Interviewer: The target is small ribosomal subunit protein uS8 from Alphaproteobacteria: MVVTDTISDMLTTIRNGLLLSKEFVKTPSSKIKLNLLKILQEEGFIKSFKENEIKKGIKEIKIDLSYTNGKPAIKIISRISKPGRRVYSKLKDLPSYFKGYGVTIVTTSKGIMTDKKARLENLSGEILCQVF

The starting binder is a nanobody: QVQLQESGGGLVQAGGSLRLSCAASAASISTYNIGWYRQAPGKERAAAAAALTSGKLLAADSVKGRFTISRDNAKNTVYLQMNSLKPEDTAVYYCAAIPPEYLEAYYWGQGTQVTVSS

Backbone model:
Amino acid sequence: MVVTDTISDMLTTIRNGLLLSKEFVKTPSSKIKLNLLKILQEEGFIKSFKENEIKKGIKEIKIDLSYTNGKPAIKIISRISKPGRRVYSKLKDLPSYFKGYGVTIVTTSKGIMTDKKARLENLSGEILCQVF
Amino acid sequence: QVQLQESGGGLVQAGGSLRLSCAASAASISTYNIGWYRQAPGKERAAAAAALTSGKLLAADSVKGRFTISRDNAKNTVYLQMNSLKPEDTAVYYCAAIPPEYLEAYYWGQGTQVTVSS
């Protein structure tokens, strides 16, 4: 049985874990979550992640949280587009204090990627979240 | 800039209780996540509990069921009720304000000493 979970739920789990300085958090698995976490790991915002089957047909992701000098590697993480309220816009309209210091993660016809890669491939898409 | 002042620390016997207060001034706490942190001698400062702007209350596993965080926005004050205290709870306790889109504390109180004797 597949339990559908939202990106917002995973991001909240990560936020709450970081606020309590936890070493890891767990979230129900989904393909979109795995793809998003791959980008977060590549960008250095999380240490690692691993999908595990905890019962027949039920999968979970363990997310190892990243800290530098006792402070979270993630300073800000915001859910931009949600089910029922999609945001399709030009990526240049990001908040000014994130410009140059963070990552916008988008979903495109070619998959989930950073705003930088989407611009290089001349793709548009839905803005999923921003991480700084 | 919100300013925070802790009070209510002291010496208590193991098994006892204390209630810490964190009074805020210069700004309202209603728009901040508020955390209680503690630093035991020779240890890094660690989060013990947090009260989120959403109303959600978080507690570290080491204090879950024993410590209860609450906030009173009308009094601009956050409380930490500490029950069933143990010697390992001995630490300087700090309250801290975390802007709601941030994941680290920006504004800190000066701390209050809690000492739990065996």

Where do they meet?

Designer: At the target's helical residues Arg15, Asn16 and Leu18 to Leu20, loop residues Lys71, Pro72 and Ile74, and strand residues Lys75 to Ser78. Numbering is sequential along each chain rather than by an antibody scheme. All structures and outcomes here are computed predictions, unverified by experiment.

Interviewer: What about the binder substitutions Leu58→His/Tyr102→Leu/Glu104→Gly?

Designer: This candidate is expected to be a much weaker binder, with no reliable pose. Originally, Leu58 in CDR2 rests against the target's Asn16 and Leu20. In CDR3, Tyr102 lies on the target's Ile76, while Glu104 touches Lys71 and forms a salt bridge with Lys75. Disturbing all these together may cost too much.

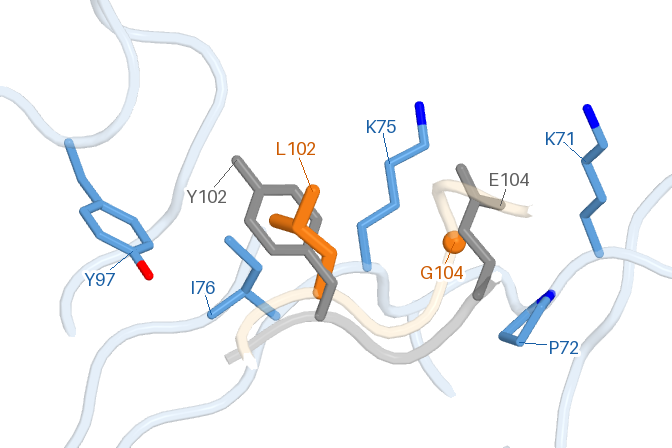
Tyr102→Leu/Glu104→Gly near the target's Lys71, Lys75 and Ile76, with old side chains gray, new ones orange and target residues blue. Each close-up shows one of several predicted models, with close polar atoms joined by dashes; the text counts only contacts that most of the models share.

Interviewer: And Leu52→Met/Ile98→Val/Glu104→Tyr?

Designer: Again, a far weaker binder is expected, and the placement is uncertain. Leu52 in CDR2 only grazes the target, but Ile98 in CDR3 presses on its Leu19. Valine offers less hydrophobic surface and tyrosine cannot form a salt bridge, though neither can be blamed individually.

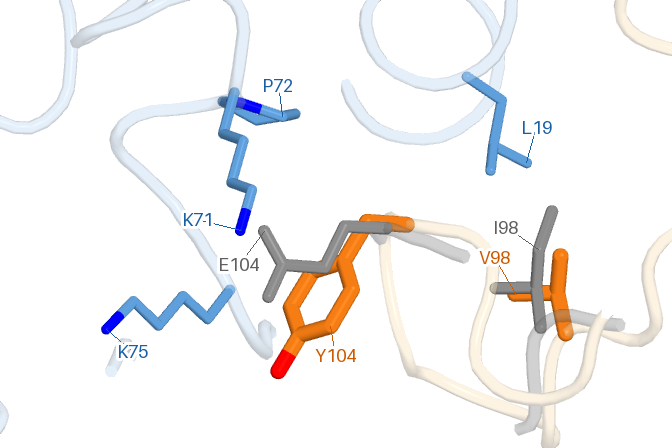
Glu104→Tyr/Ile98→Val with the target's Leu19, Lys71 and Lys75.

Interviewer: How does Leu103→Ile/Glu104→Lys fare?

Designer: It is expected to be a stronger binder and becomes the best design so far. In CDR3, Ile103 keeps leucine's contacts with the target's Arg15, Leu18, Ile74 and Lys75, including a backbone hydrogen bond to Lys75, but trades Leu19 for Pro72. The binder's framework Ala47 and CDR2 Ala50 now meet Leu19, and its Glu101 meets Arg15. Lys104 loses the salt bridge, so a closer overall fit may be compensating.

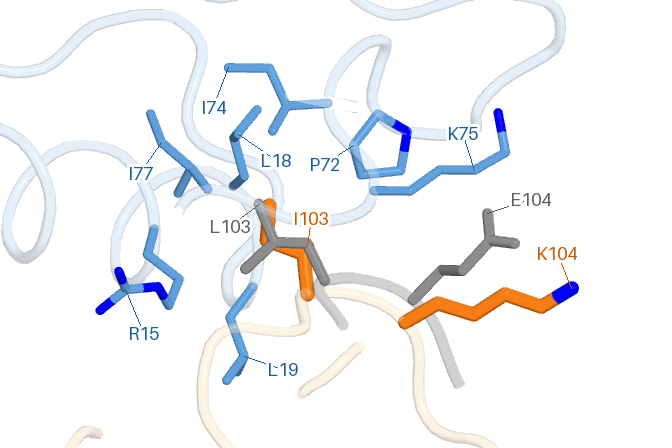
Leu103→Ile/Glu104→Lys among the target's Arg15, Leu18, Leu19, Pro72 and Lys75.

Interviewer: From there, Ala50→Ser/Leu52→Ala/Tyr102→Lys?

Designer: Expect a much weaker binder, without a dependable pose. Serine brings a hydroxyl to the target's Leu19 and lysine a charge to its Ile76, both plausibly poor matches for hydrophobic surfaces. Position 52 also shrinks, though it hardly touched the target.

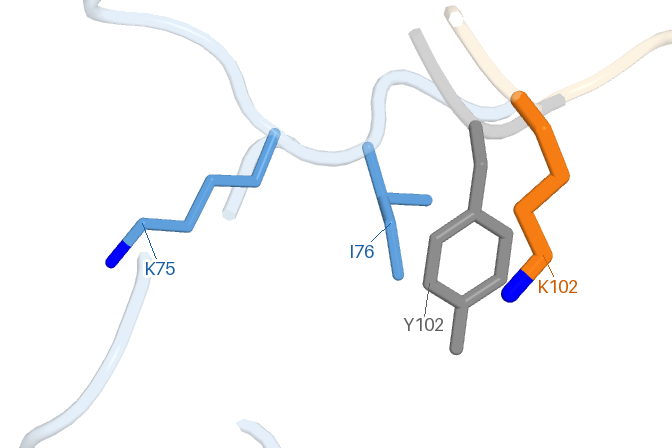
Tyr102→Lys beside the target's Lys75 and Ile76.

Interviewer: What about Ala59→Leu/Glu101→Asp/Tyr102→Ile?

Designer: It is expected to be a weaker binder. In CDR3, Asp101 gains a salt bridge with the target's Arg15 and keeps hydrogen bonds to Ser78 and the Ile77 backbone. Ile102 still meets Ile76, and position 59 in CDR2 still just brushes Leu20. These contacts don't explain the decline.

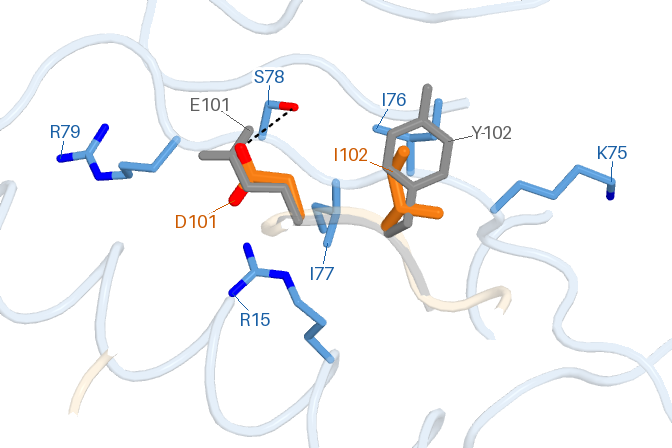
Glu101→Asp/Tyr102→Ile near the target's Arg15, Ile76, Ile77 and Ser78.

Interviewer: And Thr31→Asp/Glu101→Asp/Lys104→Glu?

Designer: This one is expected to be a stronger binder, and all three substitutions carry forward. Asp101 again pairs with the target's Arg15 while retaining its hydrogen bonds, so the shorter acid seems well placed. Glu104 rests on Pro72, whereas lysine only skimmed Lys75, a like charge. Position 31 in CDR1 makes no lasting contact either way. The gain cannot be assigned to one substitution.

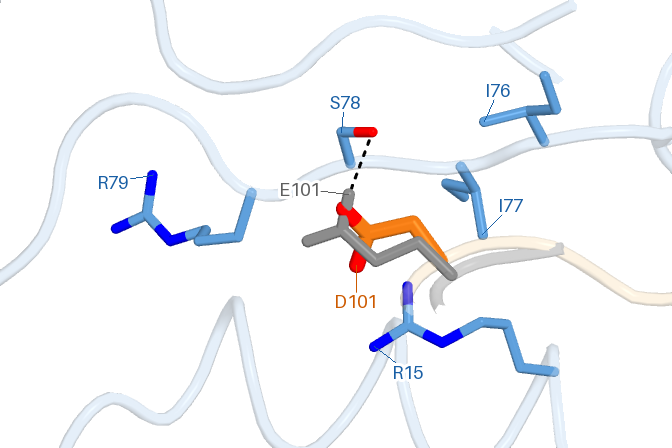
Glu101→Asp with the target's Arg15, Ile77 and Ser78.

Interviewer: What happens with Ala50→Asn/Ile98→Val?

Designer: A weaker binder is expected. Val98 still reaches the target's Leu19, but Asn50 scarcely does. The binder's Ala47 also loses Leu19, and its Glu104 loses Pro72. A larger polar group at 50 may loosen this hydrophobic cluster.

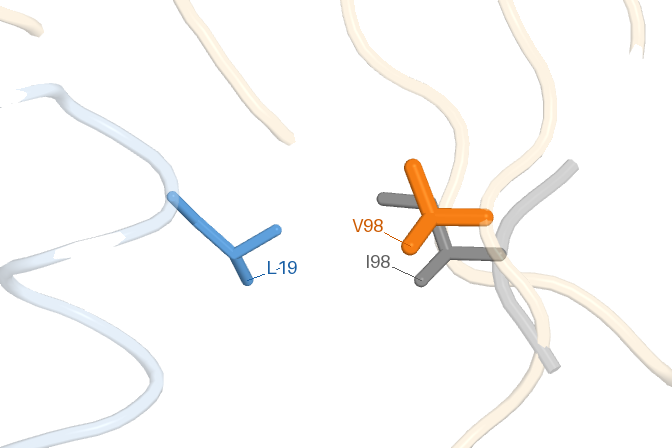
Ile98→Val against the target's Leu19.

Interviewer: And Ala59→Ile/Ile103→Gln?

Designer: That is expected to be a far weaker binder, and no convincing pose emerges. Ala59 is peripheral, whereas Ile103 nestles among the target's Leu18, Pro72 and Ile74. Burying a polar amide there is the likelier problem.

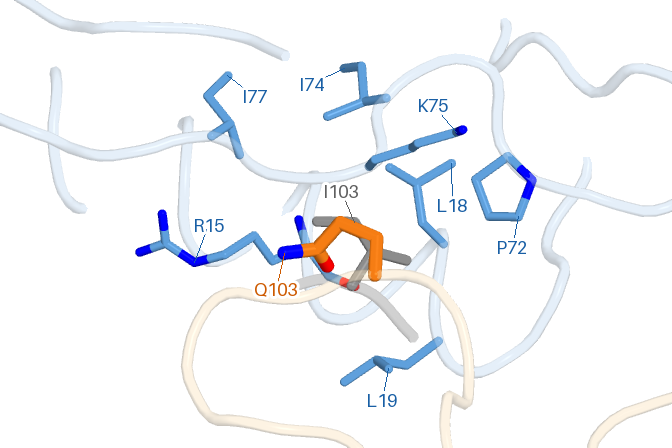
Ile103→Gln among the target's Arg15, Leu18, Pro72 and Ile74.

Interviewer: How about Ala50→Gln/Leu52→Phe/Ile98→Tyr?

Designer: The expectation is a much weaker binder, with no trustworthy placement. All three side chains grow, two at positions already against the target's Leu19, so crowding is a reasonable guess.

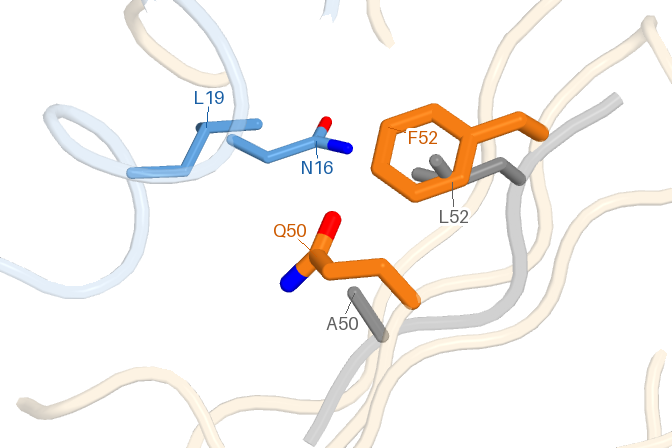
Leu52→Phe/Ala50→Gln near the target's Asn16 and Leu19.

Interviewer: What does Leu58→Val/Ile103→Val/Glu104→Ile do?

Designer: It is expected to give a weaker binder. Position 58 shifts from the target's Asn16 to Leu20, and 104 from Pro72 to Lys75. Val103 keeps isoleucine's partners but may fill the space less fully, and losing an acid near the target's lysines could also matter.

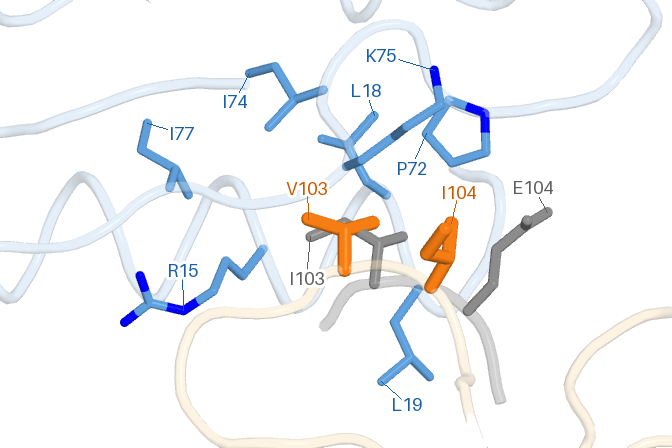
Ile103→Val/Glu104→Ile with the target's Leu18, Pro72, Ile74 and Lys75.

Interviewer: And Ala50→Gly/Leu58→Glu/Asp101→Glu?

Designer: A far weaker binder is expected, its pose unresolved. Glycine removes the methyl group that meets the target's Leu19, Glu58 puts a charge where leucine lay against Asn16, and the longer acid at 101 may pair less well with Arg15.

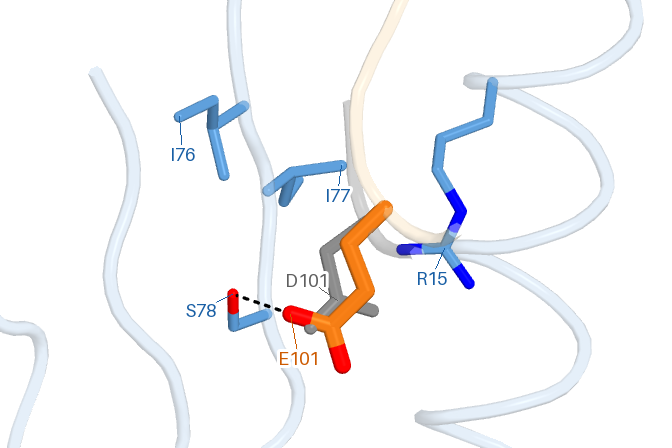
Asp101→Glu near the target's Arg15, Ile77 and Ser78.

Interviewer: What about Lys56→Ser/Ile98→Leu?

Designer: It is expected to be a comparable binder, and neither substitution is kept. Position 56 in CDR2 loses a glancing contact with the target's Asn16, and Leu98 only brushes Leu19. Looser packing there appears tolerable.

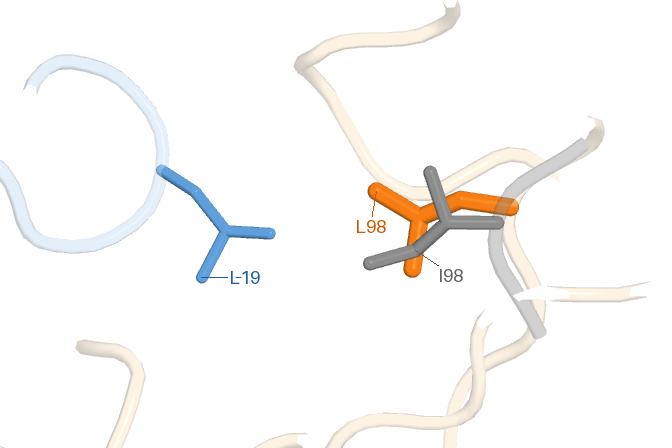
Ile98→Leu beside the target's Leu19.

Interviewer: And Thr53→Val/Tyr102→His/Tyr106→Ala?

Designer: This candidate is expected to be a stronger binder and is now the best design so far. His102 lays a smaller ring on the target's Ile76. Positions 53 in CDR2 and 106 in CDR3 have no persistent target contact before or after, so the contacts leave the gain unexplained.

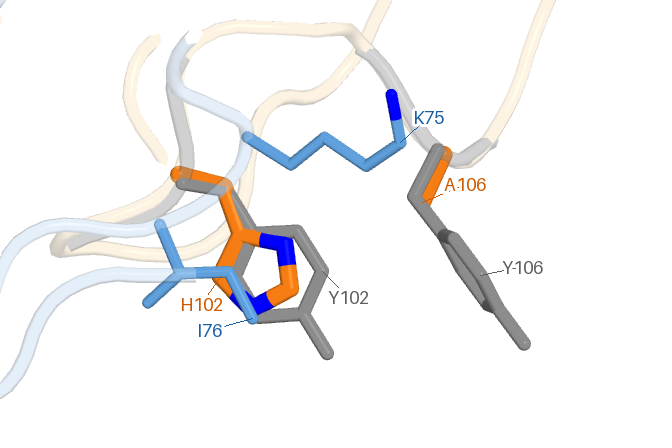
Tyr102→His/Tyr106→Ala with the target's Lys75 and Ile76.

Interviewer: How does Ile98→Ser/Asp101→Arg/Glu104→Tyr fare?

Designer: It is expected to be a much weaker binder, lacking a credible pose. Arginine replaces the acid facing the target's Arg15, probably turning attraction into repulsion. Serine gives up hydrophobic surface at Leu19, and Tyr104 removes an acid that had been lightly touching the target's lysines.

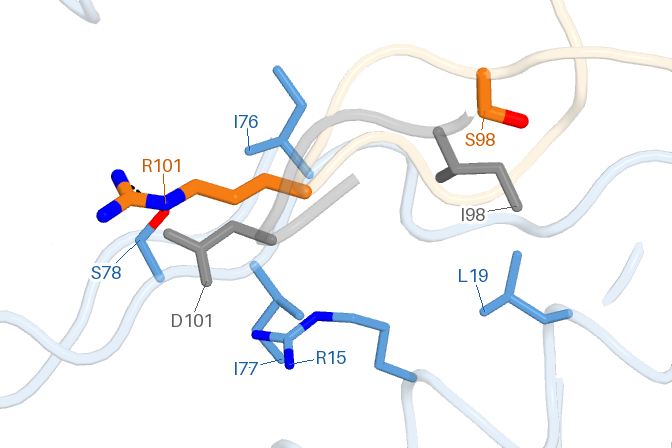
Asp101→Arg/Ile98→Ser near the target's Arg15, Leu19 and Ser78.

Interviewer: And Asp101→Glu/His102→Tyr/Ile103→Leu?

Designer: Restoring these starting residues is expected to make a far weaker binder. Glu101 keeps its hydrogen bond to the target's Ser78 but loses the Arg15 salt bridge and the Ile77 backbone bond. Tyr102 still meets Ile76. Leu103 returns from Pro72 to Leu19, which the binder's Ala47 and Ala50 both lose. This suggests that these three CDR3 positions together help seat the whole interface.

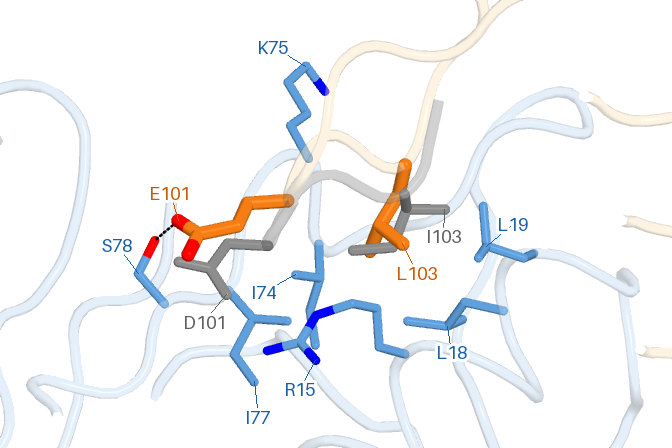
Ile103→Leu/Asp101→Glu among the target's Arg15, Leu19, Ile77 and Ser78.

Interviewer: Which design is best overall?

Designer: The one carrying Thr31→Asp/Thr53→Val/Glu101→Asp/Tyr102→His/Leu103→Ile/Tyr106→Ala, with position 104 back at glutamate. It is expected to be a much stronger binder than the start, and its interface is confidently modelled.

Its sequence is: QVQLQESGGGLVQAGGSLRLSCAASAASISDYNIGWYRQAPGKERAAAAAALVSGKLLAADSVKGRFTISRDNAKNTVYLQMNSLKPEDTAVYYCAAIPPDHIEAAYWGQGTQVTVSS

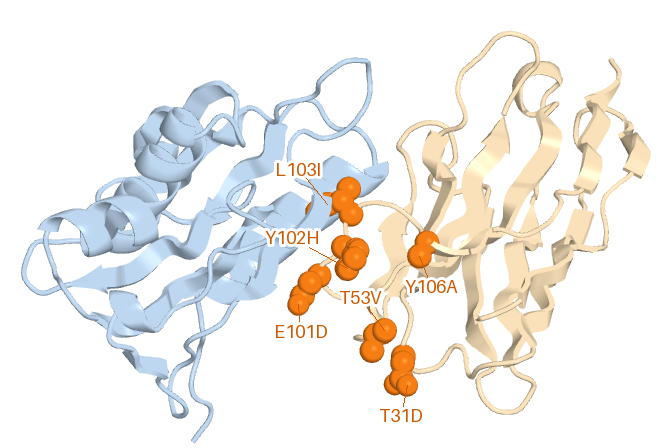
The whole final complex, with the target pale blue, the binder pale orange and side chains that differ from the start as orange spheres.

Interviewer: So what does this target want from a binder?

Designer: The predictions favor a CDR3 that forms backbone hydrogen bonds with the target's Lys75 and Ile77. They favor a short acid at binder position 101 for Arg15 and Ser78, a ring such as histidine at 102 over Ile76, and isoleucine at 103 among Leu18, Pro72 and Ile74. Around the target's Leu19, the preferred binder residues are alanines at 47 and 50 and isoleucine or leucine at 98, with Leu58 against Asn16.

Substitutions always came in groups, so individual preferences remain inferences. With that caveat, the predictions argue against bulky or polar groups around the target's Leu19, a polar side chain at binder position 103, and positive charge at 101 or 102.